# A minibinder against SixA

The target is the phosphohistidine phosphatase SixA from Spirochaeta thermophila.

Target sequence: MKRILLCRHAKAEKARPGVDDRERVLEDRGVQDAARVATLLAEEPVERVYASSAPRAAETARLLFPGREVEYVDALYPGSGEGYLRFIQGLPDEYGYVALVGHNPAMEECVRFLVGREVVLKTSWCALVVCEVEGWRECDGKRKGRLAWVAMPEGLRGSADGG

Starting binder: MSLREVRRILRRVLRKRMRKIRRESRREIRKRRRGLGRKALRKAFRKQRRISKKFEKIFLKRVMARVKRYVREEGMSPEEALKLVLRSL

Backbone model:
């Protein structure tokens, strides 16, 4: 059984003249929203944290998982749903629970491939997907994973409170 | 007003905001974690407090970096930079 938190980066400042899109940084509201989500995730036994190397995703990962080592992955910016899926399929099988912080639309596409339906991910939202597989390579979207819950600044939204 | 005073004021403001965020999160944990005993809840809340303190440091560092940039690159006084940052918090 494999578990992955699929997280969209927190709210970043809007595009400005003279600021490269890749280099946009988080807004203060985004930092505060990430704090709310981080406190909801505090007890999750995440073993590894991966993030896009774009500053807004890298900073979100550090905020969501404070004190954790974050591995930065250039290929996740801007990324694609297929690219995110290939990255997940290449993960070391010794880890059963990981987090990935990246960008839309790639993140929503990746969740859709894994669970078989559209799932909205606003900034700072983290979806927990559970795949009943032995290895990450089997997380290919053919056997659909389960969306367990979504952590949002407002709280947790589960598919079932008991589940 | 010095940058040291600005930092002190910002730390106080950010600490108050983190306390509010922590209160909201504790309500959600009680709602979602029905059946936890009193000791288990205290353990969860201590972990949230540690996370909140780490977050306060990160947030303060970010906001102070912005204040310093306003002073050095845009010619603001520390007091002007503080007022501008406080409006965005």
């Amino acid at each position: 059984m494999k578990r992955i938190l699929l997280c969209r980066h927190a709210k970043a400042e809007k595009a400005r003249p003279g600021v490269d899109d890749r280099e946009r940084v988080l807004e203060d509201r985004g930092v505060q929203d990430a704090a709310r989500v981080a406190t909801l995730l505090a007890e999750e036994p995440v073993e590894r944290v991966y993030a896009s190397s774009a500053p807004r995703a890298a900073e979100t990962a550090r905020l969501l998982f404070p004190g954790r080592e974050v591995e930065y992955v250039d290929a996740l910016y801007p990324g694609s749903g297929e690219g995110y899926l290939r990255f997940i399929q290449g993960l070391p099988d010794e880890y059963g629970y990981v987090a990935l912080v990246g960008h839309n639309p790639a993140m929503e596409e990746c969740v859709r491939f894994l669970v078989g339906r559209e799932v909205v991910l606003k900034t700072s939202w983290c979806a927990l997907v559970v795949c009943e597989v032995e290895g990450w390579r089997e997380c290919d979207g053919k056997r659909k994973g389960r969306l367990a819950w979504v952590a949002m600044p407002e709280g947790l939204r589960g598919s079932a409170d008991g589940g | 007003m010095s940058l040291r005073e600005v930092r002190r004021i910002l730390r106080r403001v950010l600490r108050k905001r983190m306390r509010k965020i922590r209160r909201e999160s504790r309500r959600e944990i009680r709602k979602r974690r029905r059946g936890l005993g009193r000791k288990a809840l205290r353990k969860a809340f201590r972990k949230q407090r540690r996370i909140s303190k780490k977050f306060e440091k990160i947030f303060l560092k970010r906001v102070m970096a912005r204040v310093k940039r306003y002073v050095r690159e845009e010619g603001m006084s520390p007091e002007e930079a503080l007022k501008l940052v406080l409006r965005s918090l």

All structures and outcomes here are computed predictions, and none has been tested by experiment.

## Helix 1 and its neighbours

Trial 1 applies I21Q+K54V to the starting binder, the first incumbent. Binder Ile21, in helix 1, rests against target Ala35 and Arg36, while binder Lys54, in helix 2, meets target Pro66. What follows for predicted binding is severe impairment. No reliable bound arrangement emerges. Polar glutamine may suit the Ala35 contact poorly, but either change could be responsible.

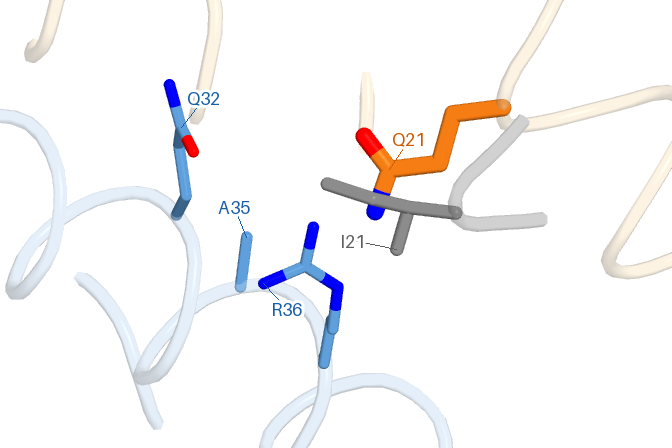
I21Q near target Gln32, Ala35 and Arg36, with the old side chain gray, the new one orange and target residues blue. Each close-up shows one of several predicted models, with close polar atoms joined by dashes; the text follows the consensus of the predictions, so the two can differ.

Trial 2 makes I21E+R32I+R33E+Q48D. Besides Ile21, this replaces Arg32, which hydrogen-bonds to the target's Leu156 backbone and pairs with its Asp161; Arg33, which grazes target Glu43; and Gln48, which hydrogen-bonds to the target's Thr39 backbone. Put simply, this binder is predicted to stick far less tightly. Its placement is uncertain, perhaps because polar links are lost and new carboxylates face acidic groups or backbone oxygens.

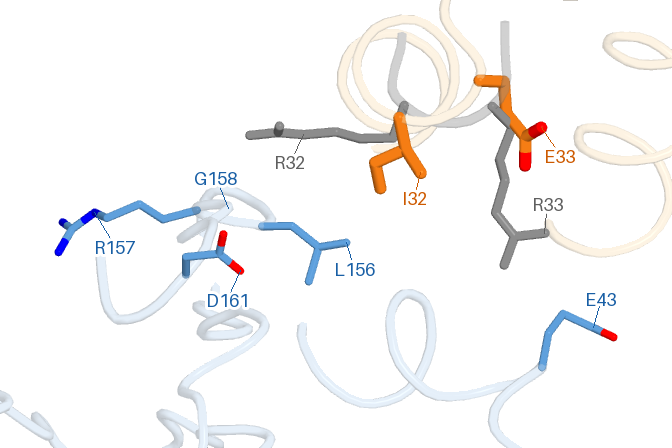
R32I and R33E beside target Glu43, Leu156 and Asp161.

Trial 3 makes R32Y+K43R. Binder Arg32 engages target Leu156 and Asp161, whereas Lys43 has no steady partner. Modelled engagement improves, and the variant becomes the incumbent. Tyr32 lies against target Leu156 without the salt bridge, Arg43 stays free, and Ile51 gains target Ala38. An aromatic ring plausibly suits the leucine surface, though neither change is tested alone.

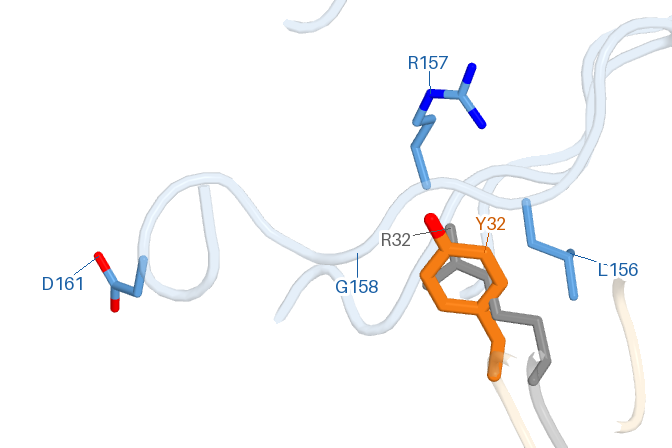
R32Y beside target Leu156, Arg157 and Asp161.

## The loop and its flanking helices

Trial 4 makes R33H+L36I+I51E+R62K. In the binder's loop, Arg33 now pairs with target Glu43 and Glu44, and Leu36 touches the former. Ile51 covers target Ala38, Ala42 and Pro66, while Arg62 bonds to the target's Leu26 backbone, Asp28 and Glu59. This combination is expected to worsen binding greatly. No dependable complex forms, and burying a charge at position 51 is one likely cost.

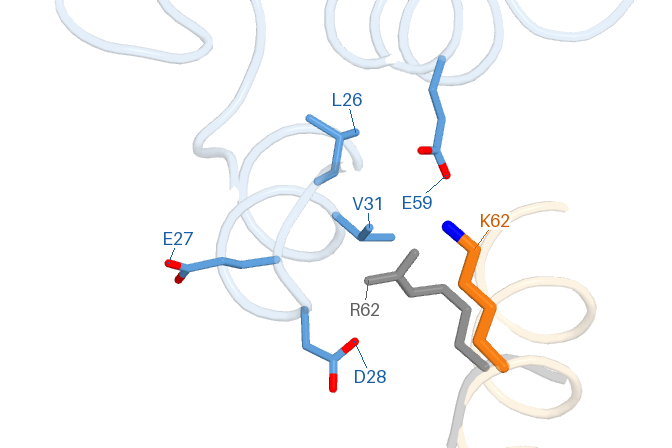
R62K, overlaid on the incumbent's pose, near target Leu26, Asp28 and Glu59.

Trial 5 makes Y32D+L36K+Q48H+R66K. The original residues contact target Leu156, Glu43, Thr39 and Asp28, respectively. Against the incumbent, the computed outcome is a large loss. The binder cannot be placed with confidence. Aspartate is probably a poor substitute for a ring against leucine, but the other changes cloud that inference.

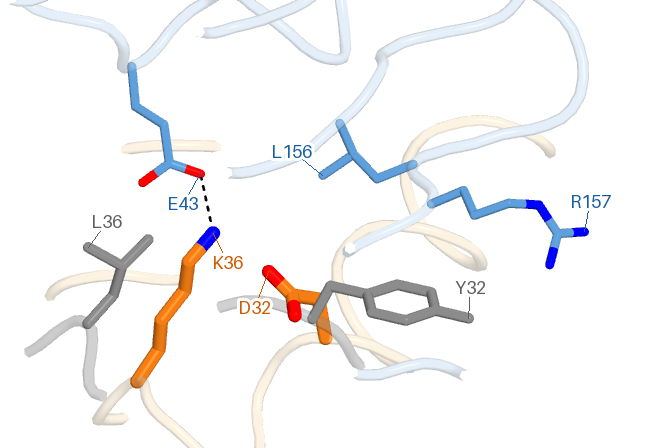
Y32D and L36K near target Glu43, Leu156 and Arg157.

Trial 6 makes E28L+K47E+I51K+R62K. Binder Glu28 meets target Leu40, Gly155 and the Leu156 backbone, and Lys47 meets target Ala42. Ile51 and Arg62 have the partners described in trial 4. The variant is predicted to bind far worse and finds no settled position. Charge at 51 and lysine at 62 again come together, so their effects cannot be separated.

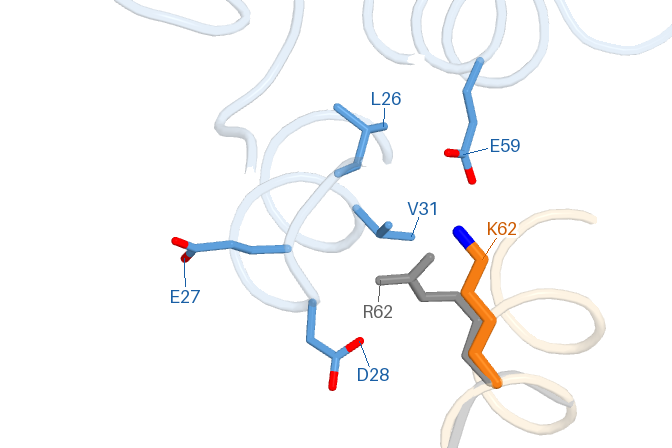
R62K, superimposed on the incumbent's pose, with target Leu26, Asp28, Val31 and Glu59.

## The face of helix 2

Trial 7 makes F59M. Binder Phe59 lies across target Asp28, Val31 and Gln32. What follows is enhanced predicted binding, and the change is kept. Met59 touches the same residues, and distant Arg43 gains a salt bridge to target Glu43. Flexible methionine may fit this partly polar surface better than a rigid ring, although the local contacts do not explain the gain.

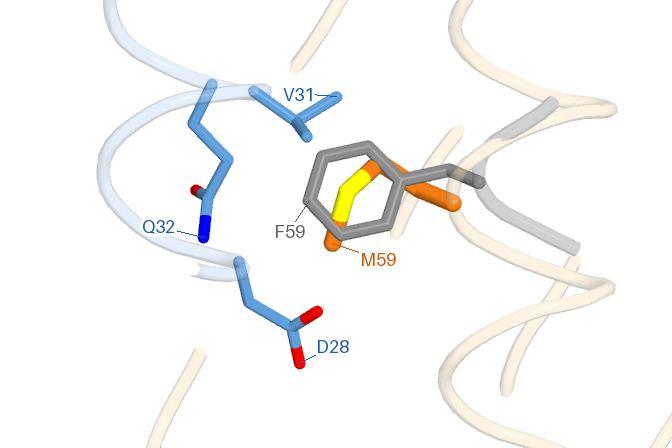
F59M against target Asp28, Val31 and Gln32.

Trial 8 makes Q48R+L89F. Binder Gln48 rests on target Thr39 and bonds to its backbone, while terminal Leu89 brushes target Gln32. In short, the binder is expected to hold much less tightly. Both new residues preserve those contacts, but Ser25 loses its bond to the target's Thr39 backbone, Ile51 loses target Ala38, and Arg17 approaches the like-charged target Arg36. These indirect shifts may account for the loss.

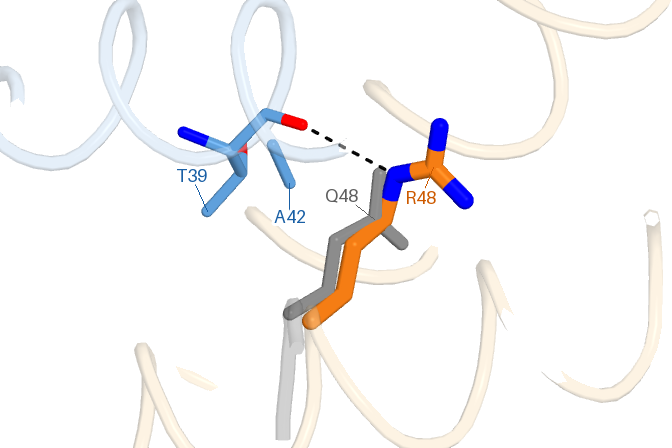
Q48R beside target Thr39 and Ala42.

Trial 9 makes E28L+A44S+K54R+R62M. Binder Glu28 meets target Leu40, Gly155 and Leu156; Ala44 meets target Glu43; Lys54 skims target Pro66 and Gly67; and Arg62 bonds to target Leu26 and Asp28. Modelled engagement falls sharply, leaving no trustworthy arrangement. Methionine cannot reproduce arginine's polar bonds, which may contribute.

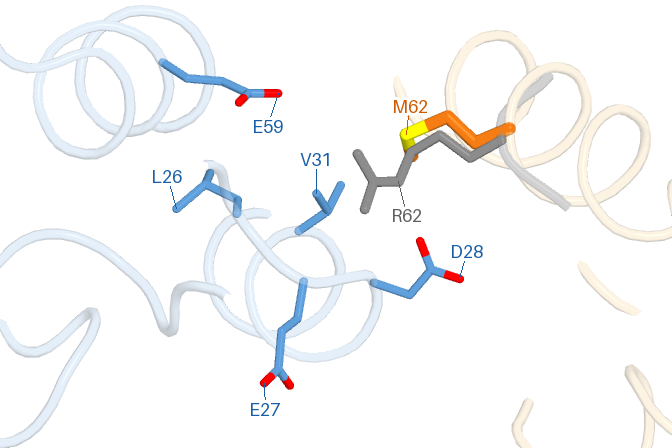
R62M, laid onto the incumbent's pose, near target Leu26, Asp28 and Val31.

Trial 10 makes I51Q. Binder Ile51 sits among target Ala38, Thr39, Ala42 and Pro66. This change is predicted to worsen binding. Of those partners, Gln51 retains only Pro66, suggesting that this largely nonpolar patch prefers a hydrophobic side chain. The earlier glutamate and lysine variants fit that reading.

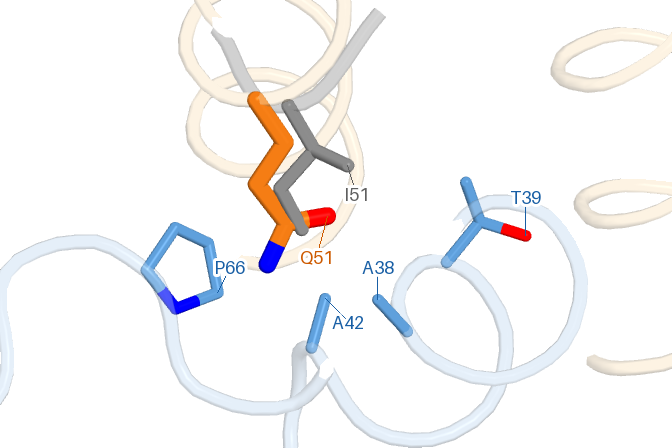
I51Q among target Ala38, Thr39, Ala42 and Pro66.

Trial 11 makes I29S+A44L. Binder Ile29 only grazes target Thr39, Leu40 and Leu156, while Ala44 touches target Glu43 and makes a backbone hydrogen bond to it. The computed outcome is a gain, and both changes carry forward. Ser29 has no steady contact, Leu44 spans target Ala42 and Glu43, and Tyr32 gains a bond to the target's Leu156 backbone. Leucine's longer reach may help, as may reduced bulk at 29.

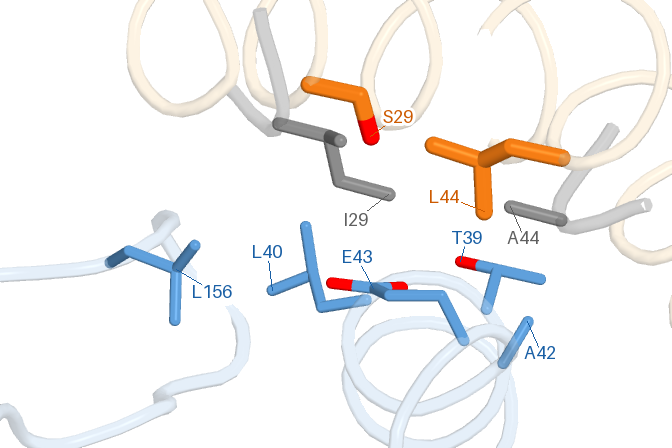
A44L and I29S near target Thr39, Ala42, Glu43 and Leu156.

Trial 12 makes F55L. Binder Phe55 covers target Val31, Ala34, Ala35, Ala38 and Leu63. The variant is predicted to bind better and becomes the incumbent. Leu55 gives up target Val31 and Ala34 but reaches target Pro66, as does Ile58, and Glu24 pairs with target Arg36. A smaller hydrophobic side chain may let the helices settle more comfortably.

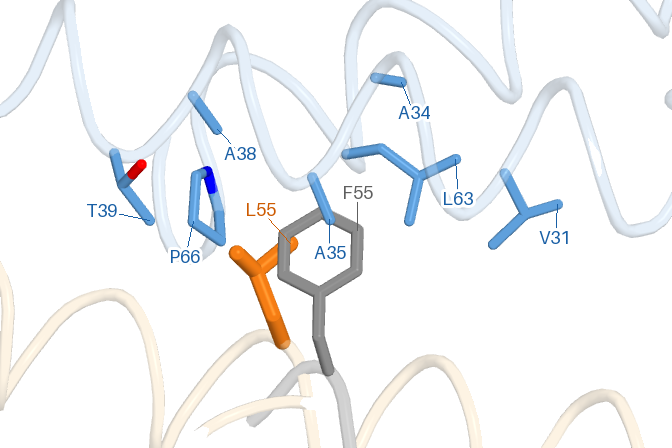
F55L among target Val31, Ala35, Ala38, Leu63 and Pro66.

Trial 13 makes K47I+L55R. Binder Lys47 leans on target Ala42, and Leu55 on target Ala35, Ala38, Leu63 and Pro66. What follows is a steep drop in predicted binding, with no convincing complex. Arginine's charge in that nonpolar patch is the likelier cause, though K47I may share the blame.

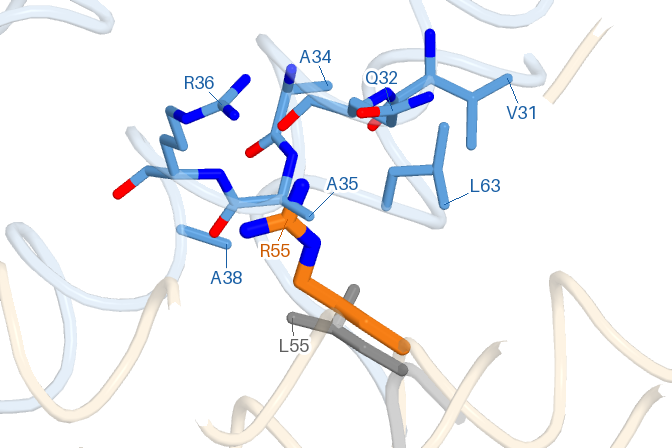
L55R, overlaid on the incumbent's pose, near target Ala35, Ala38 and Leu63.

## The polar rim

Trial 14 makes R17Q+R22L+S25G+K54Q. Binder Arg17 and Ser25 hydrogen-bond to target Gln32 and Thr39, respectively; Arg22 has no steady partner; and Lys54 touches target Pro66. Modelled engagement improves, and the whole set is kept. Gln17 rests on target Gln32, Gln54 retains target Pro66, Gly25 skims the surface, and Leu22 stays free. These contacts do not explain the gain, though removing three positive charges might ease repulsion within this very basic binder.

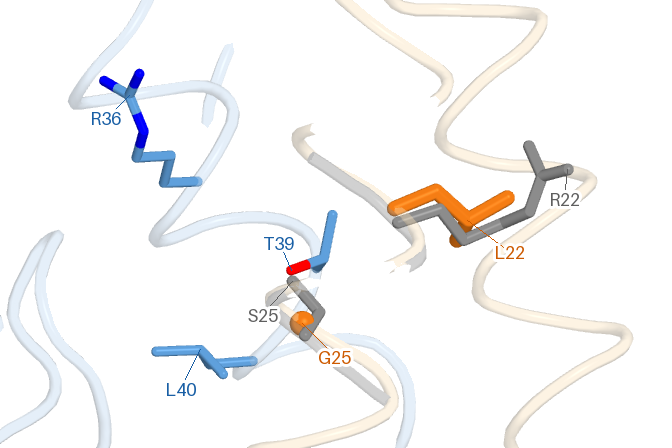
S25G and R22L with target Arg36, Thr39 and Leu40.

Trial 15 makes R62A. Binder Arg62 bonds to the target's Leu26 backbone, pairs with its Asp28 and Glu59, and lies against its Val31. Put simply, the binder is predicted to stick less tightly, so the incumbent stands. Ala62 merely brushes target Val31. New contacts elsewhere, including a salt bridge from Arg66 to target Glu13, apparently cannot replace the arginine's network.

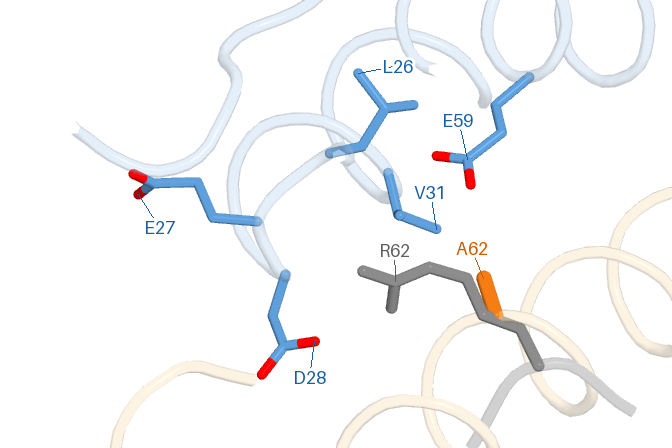
R62A near target Leu26, Asp28, Val31 and Glu59.

## The whole interface

The best design carries R17Q+R22L+S25G+I29S+R32Y+K43R+A44L+K54Q+F55L+F59M. Its interface is confidently modelled, and it is predicted to bind far better than the starting binder.

Final binder: MSLREVRRILRRVLRKQMRKILREGRRESRKYRRGLGRKALRRLFRKQRRISKQLEKIMLKRVMARVKRYVREEGMSPEEALKLVLRSL

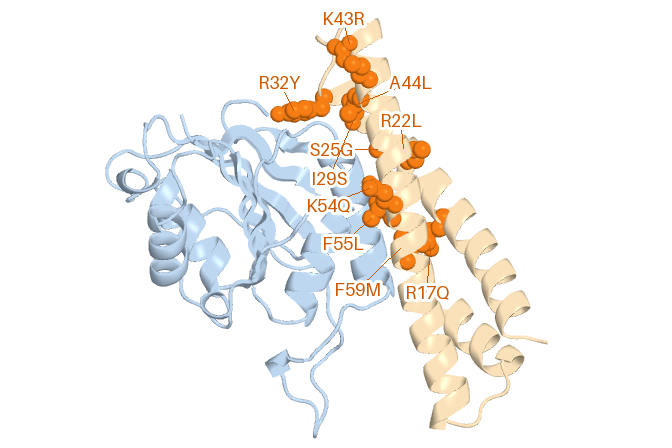
The final complex, with the target pale blue, the binder pale orange and side chains that differ from the start as orange spheres.

The predictions favor a nonpolar stripe along binder helix 2, where Ile51, Leu55, Ile58 and Met59 cover target Val31, Ala35, Ala42, Leu63 and Pro66. Single changes support isoleucine over glutamine at 51, and leucine at 55 and methionine at 59 over phenylalanine. They also favor arginine over alanine at 62, facing the target's Leu26 backbone, Asp28 and Glu59.

Around this core, the best model pairs Glu24 with target Arg36, Arg33 with target Glu44, Gln48 with the target's Thr39 backbone, and Arg66 with target Asp28. Tyr32 rests on target Leu156, and Leu44 on target Glu43. None of these positions is tested alone, so their individual value is less certain.

The predictions argue against polar or charged residues at 51, charge at 55 and the loss of Arg62. Every variant replacing Gln48 also fares far worse in the models, though always alongside other changes.